How can a small helical protein hold on to a surface where greasy side chains lie beside charged ones? It has to cover the nonpolar patches without crowding them, and give nearby polar groups partners that repay the loss of water. Here the surface belongs to a GCN5-related N-acetyltransferase from Actinomycetes, and the binder is a 65-residue minibinder.

Target sequence: MEPVELAAGELRLRPWREDDADEVLVVQQDPEIRLWAGGVSSRDEAVALLRRLRGQEGRVSWAVTDTSSGALLGSVSVHSIRPAQGNAQIGYWTVPAARGRAVAARAVDAACRWAFATVPLERVELCHAVENAASGRVAGKAGFTLEGRLRRSYRYGDGVRHDELLWARLADDPAPDLGSRR

Starting binder: MTPREKLIAAGNAMSRKAEETGDEEAFERDRKALKKTVDALKSPELTLLFNLYVADIEAALAKMQ

Co-folded model of the target and the binder:
């Protein structure tokens, strides 16, 4: 069952489609995406990825698009969802053209609002490699609070286990103000 | 109680029972009964919520093996 579409200012968070595969293959050749989020190397792998994102249980995933142009700007997923415990994790990536535009922070915020209202969840966690400073800025803008440093907690695309920073946002935390710029 | 509130209460109870007992046969019976109720509501959102509960409980039961 596909997630409902979400609006976040000039962004649309929509269900992934199988016909996104060619564009996903192209954008996932970006070195930052491959390093921190993982990447696909063939169209068959892109199709398989999209099938997992659309069908894998315990996960809800969106394509992040520019509402006016329809251009793919990134991905956001709420995953490892535990409705009885009230928690989940969140991950994302953005294409280079979307970086520095608050796209990730807005998408993460919209997904968190959905998670808190719909499941409902009480806590969403975000982890990122310490070396990925941009993700820390996204977490801060999206209303997350830094909670700690995890030692060598995840192996990234360079084959190295990195320390991660752990952030969390609670359902009763103040929502960030990421309003549209005009 | 709304249908959503009933589903949440049932999902939480099913989760607690499965984690306390590890009883896969009881979980399968509970899951099937709840699925019938959820399917009758014809709600994509409630179907999604039900599936999230099932996935979480299945993962918990697998860890107990």
């Amino acid at each position: 069952m596909e997630p409902v579409e979400l609006a976040a200012g000039e962004l649309r968070l929509r269900p992934w489609r199988e016909d996104d595969a060619d564009e996903v293959l192209v954008v996932q050749q970006d070195p930052e995406i491959r390093l921190w989020a993982g990447g696909v190397s063939s169209r068959d792998e892109a199709v398989a990825l999209l099938r997992r994102l659309r069908g894998q249980e315990g996960r809800v995933s969106w394509a992040v698009t520019d509402t006016s142009s329809g251009a793919l700007l990134g991905s956001v997923s709420v995953h490892s969802i535990r409705p009885a415990q009230g928690n989940a994790q969140i991950g994302y990536w953005t294409v280079p053209a979307a970086r520095g535009r608050a796209v990730a922070a807005r998408a993460v915020d919209a997904a968190c609002r959905w998670a808190f209202a719909t499941v409902p969840l009480e806590r969403v966690e975000l982890c990122h490699a310490v070396e990925n400073a941009a993700s820390g800025r996204v977490a801060g803008k999206a209303g997350f609070t830094l909670e700690g440093r995890l030692r060598r907690s995840y192996r990234y695309g360079d084959g190295v286990r990195h320390d991660e920073l752990l952030w969390a946002r609670l359902a009763d935390d103040p929502a960030p103000d990421l309003g549209s710029r005009r | 109680m709304t249908p959503r509130e009933k589903l949440i209460a049932a999902g939480n109870a099913m989760s607690r029972k499965a984690e306390e007992t590890g009883d896969e046969e009881a979980f399968e019976r509970d899951r099937k009964a709840l699925k019938k109720t959820v399917d009758a509501l014809k709600s994509p959102e409630l179907t999604l919520l039900f599936n999230l509960y099932v996935a979480d409980i299945e993962a918990a039961l697998a860890k107990m093996q």

Every structure and binding effect described here is computed, not measured.

At the start, helix 3 of the binder supplies most of the interface. Its L48, L49, L52 and Y53 lie against target residues including V60, I81, P83, W114 and V119, and its D56 forms a salt bridge with target R82. Helix 1 contributes R4, I8 and E19. Each candidate is compared with the incumbent, the best design so far, and mutations always refer to the binder.

Adding L52F to the binder should make binding weaker. The leucine sits in helix 3 against target G58, I81, P83 and V119. Phenylalanine keeps these neighbors and also reaches target R59 and V60, but the rigid ring may fit the space less comfortably. The leucine stays.

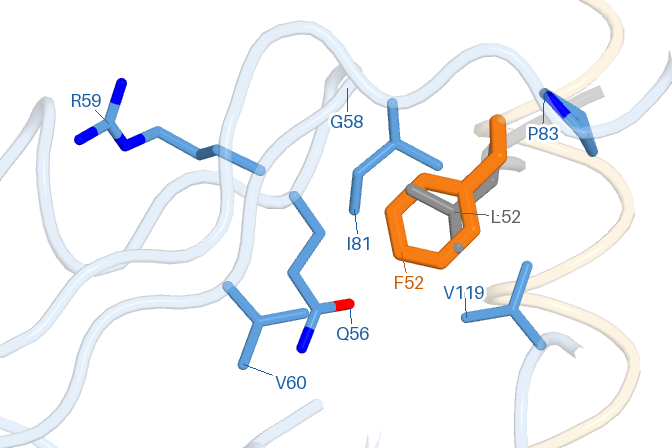
L52F beside target G58, V60, I81 and P83, with the old side chain gray, the new one orange and the target's residues blue. Each close-up shows one of several predicted models, with close polar atoms joined by dashes; the text follows the consensus of the predictions, so the two can differ.

Relative to the incumbent, R4V makes the predicted interaction weaker. From helix 1, arginine rests against target T118 and hydrogen-bonds to its backbone. Valine is short, has no side-chain donor and loses hold of the target, which probably explains the cost. R4 is retained.

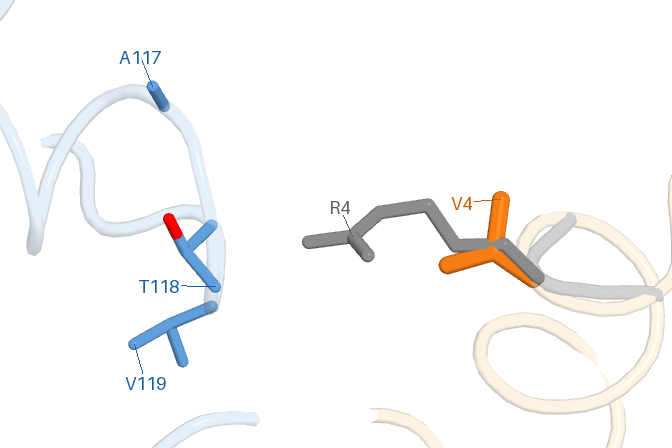
R4V with target A117, T118 and V119.

The modelled interaction between the target and the D56W variant suffers greatly. Aspartate lies against target R82 and P83 and pairs with the arginine's charge. Tryptophan removes that charge and adds considerable bulk, and the binder can no longer be placed reliably on the target. The mutation is dropped.

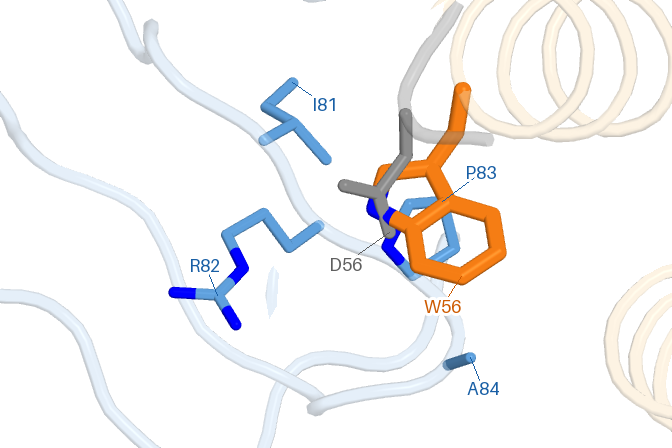
D56W with target I81, R82, P83 and A84.

In the prediction, A55L renders the binder less sticky toward the target. This helix 3 alanine touches target E57, and leucine extends the contact to target M1. A larger greasy group beside a carboxylate may hinder its hydration or simply crowd it. Alanine remains.

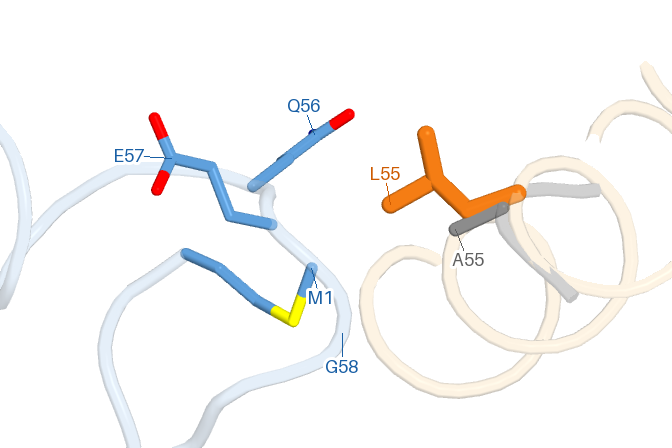
A55L with target M1, Q56, E57 and G58.

Adding E24P should make binding tighter. Neither residue at this helix 2 position holds a contact with the target, so the interface offers no explanation. Proline restricts the backbone and is often welcome at the beginning of a helix, so it may steady the binder's fold. This candidate becomes the incumbent.

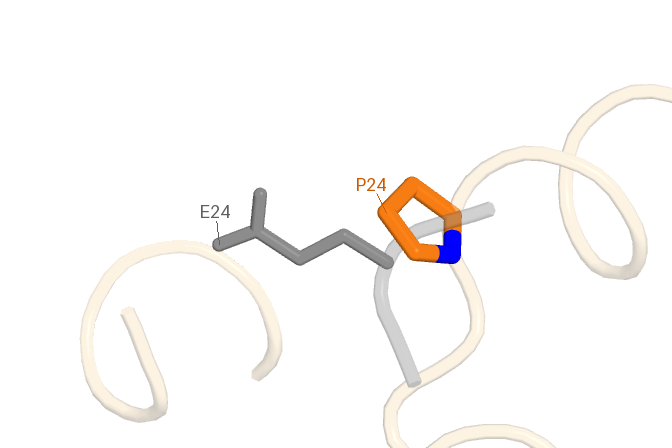
E24P, with no target residue near enough to be drawn.

Against the new incumbent, I8L leaves the computed interaction about as strong as before. Both isomers reach from helix 1 to target P120, suggesting that either hydrophobic shape can cover the proline ring. Binder L52 picks up target V119, to no evident advantage, and I8 is kept.

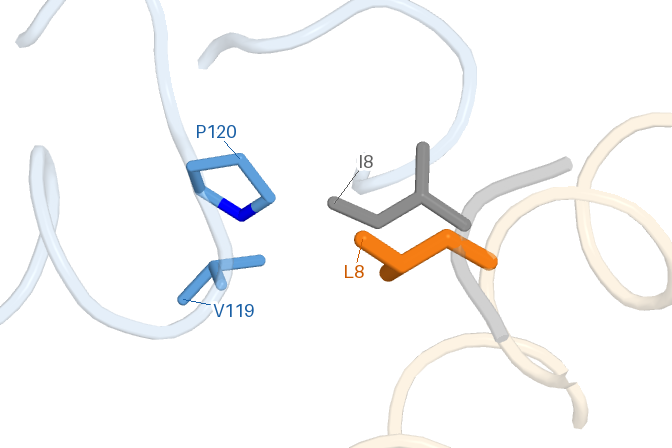
I8L with target V119 and P120.

The predicted interaction with the A55K variant suffers. Lysine replaces alanine's simple contact with a salt bridge to target E57, and binder E58 no longer sits close to that like charge. Both changes look favorable, but an exposed ion pair often barely repays its cost in water and flexibility. Since leucine also loses here, the position seems to prefer a small residue, and A55 stays.

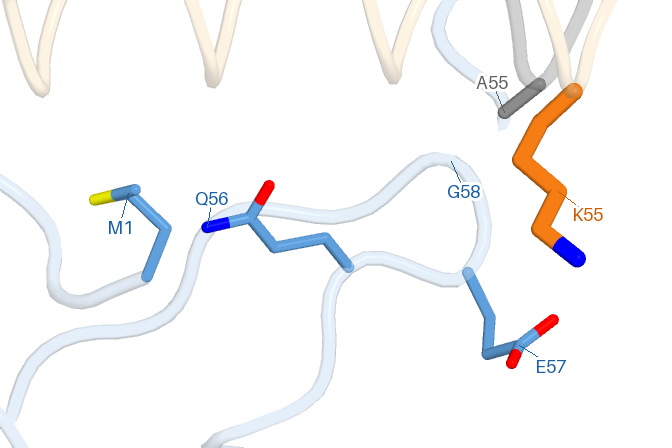
A55K with target M1, Q56, E57 and G58.

D56A is expected to render the binder less sticky. Alanine gives up the salt bridge and only grazes target I81, R82 and P83. With a small and a large neutral replacement both faring worse, the charge pairing with target R82 probably matters, and the aspartate is retained.

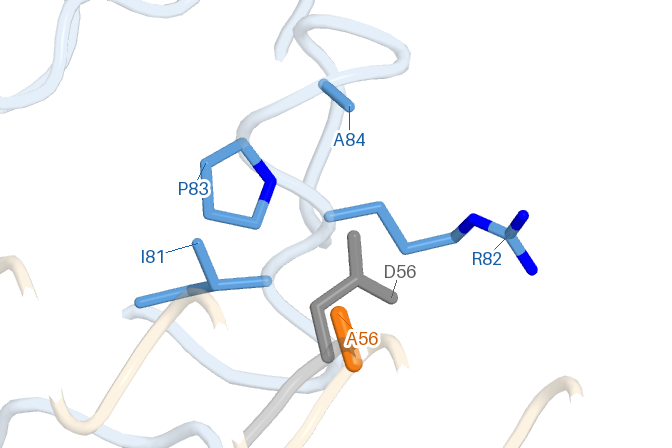
D56A with target I81, R82, P83 and A84.

Adding L49I should make little difference to binding. Leucine leans from helix 3 onto target V119, whereas isoleucine just brushes target T118. Binder L52 gains contact with target V119, perhaps making up the loss. The incumbent is unchanged.

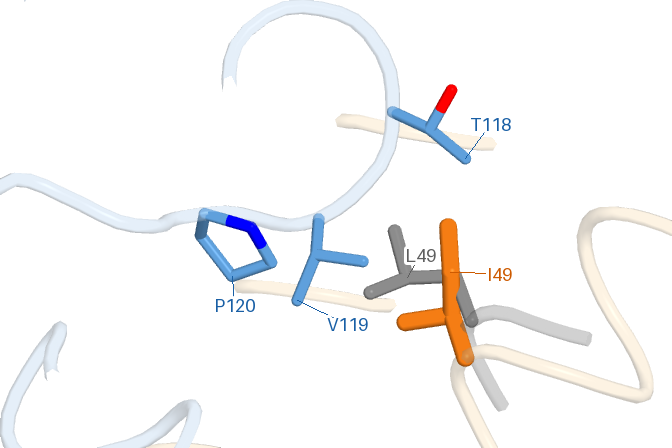
L49I with target T118, V119 and P120.

Relative to the incumbent, A60Q makes the modelled interaction stronger. Alanine, one helical turn beyond binder D56, makes no lasting contact, while glutamine is long enough to lie against target R82. A neutral polar side chain plausibly suits that charged neighbor. Binder E58 also ceases to sit near target E57, which may help. A60Q joins E24P in the incumbent.

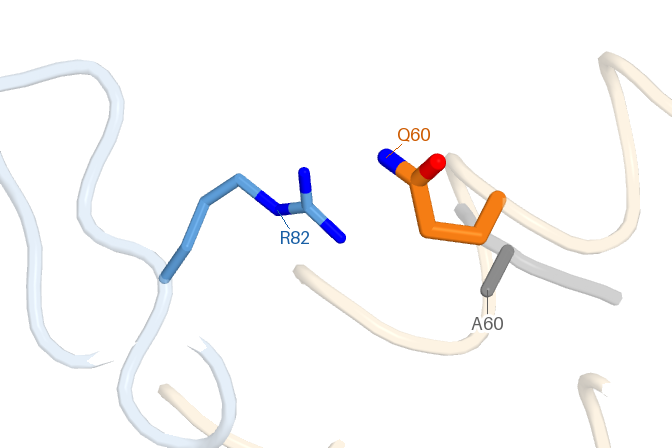
A60Q with target R82.

The computed interaction with the T37K variant is essentially unaffected. Neither threonine nor lysine engages the target from this spot in helix 2. A contact appears elsewhere, between binder P44 and target M1, without apparent benefit, and the mutation is not adopted.

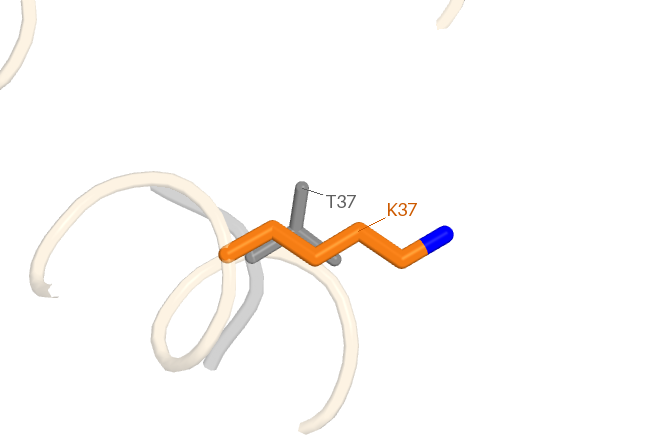
T37K, with no target residue within drawing range.

In the model, N51K renders the binder about as sticky as before. The helix 3 asparagine skims target Q56, whereas lysine lies against target M1, as binder L52 now does too. Meanwhile, binder Q60 loses target R82 and binder E58 again approaches the like charge of target E57. Gains and losses may cancel, and N51 stays.

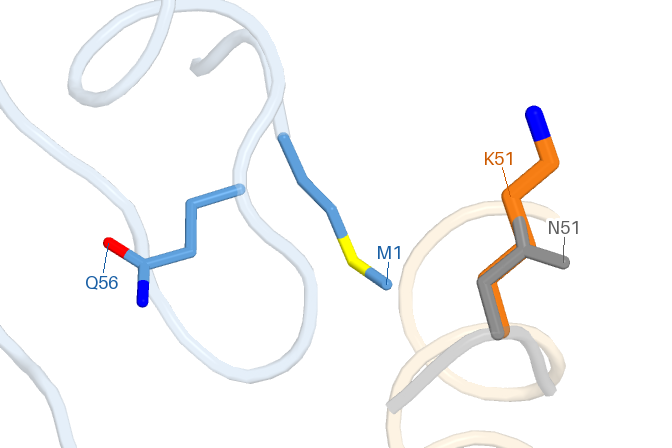
N51K with target M1 and Q56.

Adding K32A should leave binding much the same. Lysine and alanine both stay clear of the target at this helix 2 position, so there is no contact to gain or lose. The incumbent keeps its lysine.

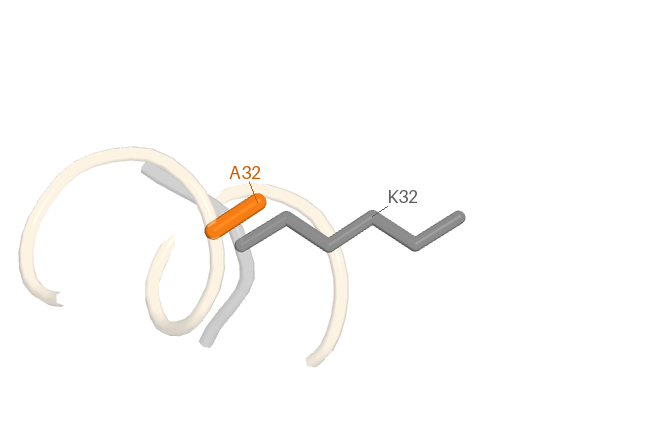
K32A, with no target residue close enough to appear.

Compared with the incumbent, E58R makes the predicted interaction stronger. The helix 3 glutamate has no persistent contact in the incumbent, although it nears target E57 in several earlier models. Arginine touches that residue only lightly, so the benefit may come from a more compatible charge in the neighborhood. Elsewhere, binder E45 gains a hydrogen bond to target W114 and binder N51 meets target M1, either of which could contribute. E58R is carried forward alongside E24P and A60Q.

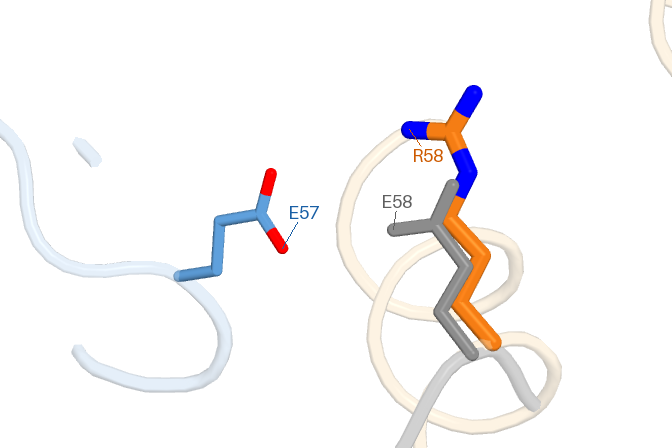
E58R with target E57.

With L52F introduced into this incumbent, the modelled interaction suffers. Leucine now contacts target M1, G58 and I81. The ring leaves target M1 and spreads to target R59, V60, P83, W114 and V119, while binder L49 gains target P120. However, binder E45 loses its hydrogen bond to target W114, and binder Q60 loses target R82. In both backgrounds phenylalanine touches more and fares worse, which suggests a poorer fit. L52 stays.

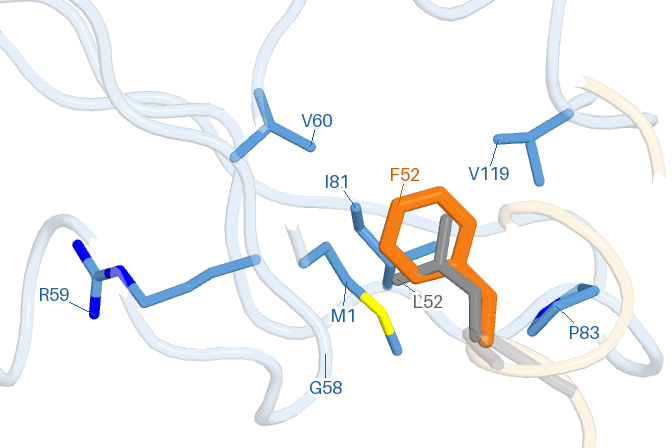
L52F with target M1, G58, V60, I81, P83 and V119.

L52S is predicted to render the binder far less sticky. Small, polar serine replaces the leucine that covers target M1, G58 and I81, and no dependable bound arrangement emerges. Together with phenylalanine, this points to a need for a medium-sized hydrophobic side chain, so leucine is kept.

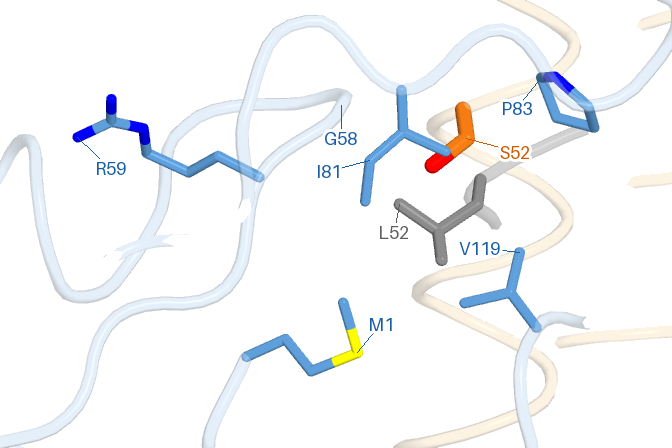
L52S with target M1, G58, I81 and P83.

Adding Q60H should make binding weaker. Glutamine rests against target R82, but histidine, like the original alanine, fails to maintain that contact. Its ring may lack the reach and flexibility needed. A new contact between binder T47 and target M1 does not make up the difference, and Q60 remains.

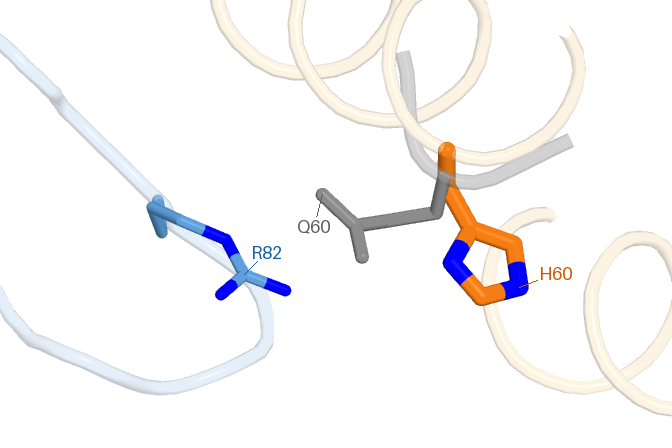
Q60H with target R82.

Relative to the incumbent, Y53H makes the computed interaction much weaker. Tyrosine extends from helix 3 over target P83 and A84. The smaller, more polar histidine keeps only the proline, and binder E45 loses its hydrogen bond to target W114. This loop appears to need broad nonpolar cover, so the tyrosine stays.

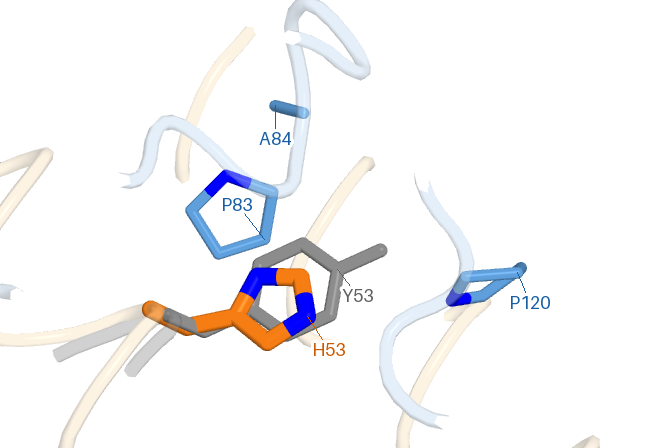
Y53H with target P83, A84 and P120.

The best design overall carries E24P, A60Q and E58R. It is predicted to bind far better than the starting design, and its interface is modelled with confidence.

Final binder: MTPREKLIAAGNAMSRKAEETGDPEAFERDRKALKKTVDALKSPELTLLFNLYVADIRAQLAKMQ

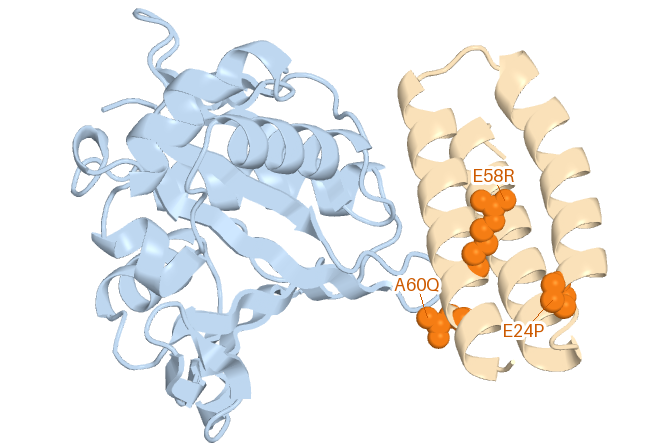
The final complex, with the target pale blue, the binder pale orange and the side chains that differ from the start as orange spheres.

For this target, the predictions favor a hydrophobic face on helix 3 with well-matched polar groups around it. The most sensitive binder positions are 52, 53 and 56: a leucine against target G58 and I81, a large aromatic over target P83 and A84, and an aspartate paired with target R82. Binder L48 covers target M1, V60 and W114, and binder E45 hydrogen-bonds to target W114 and T118, although neither position is varied. Binder positions 8 and 49, near target P120 and V119, accept either leucine or isoleucine.

Around that core, the models prefer arginine at binder position 4 to reach the backbone of target A117 and T118, glutamine at 60 beside target R82, and arginine over glutamate at 58 near target E57. Away from the interface, proline is favored at 24. The predictions argue against an aromatic or a small polar residue at 52, histidine at 53 or 60, long side chains at 55, and giving up the charge at 56 or the reach of arginine at 4. An added contact, even a salt bridge, does not by itself improve predicted binding.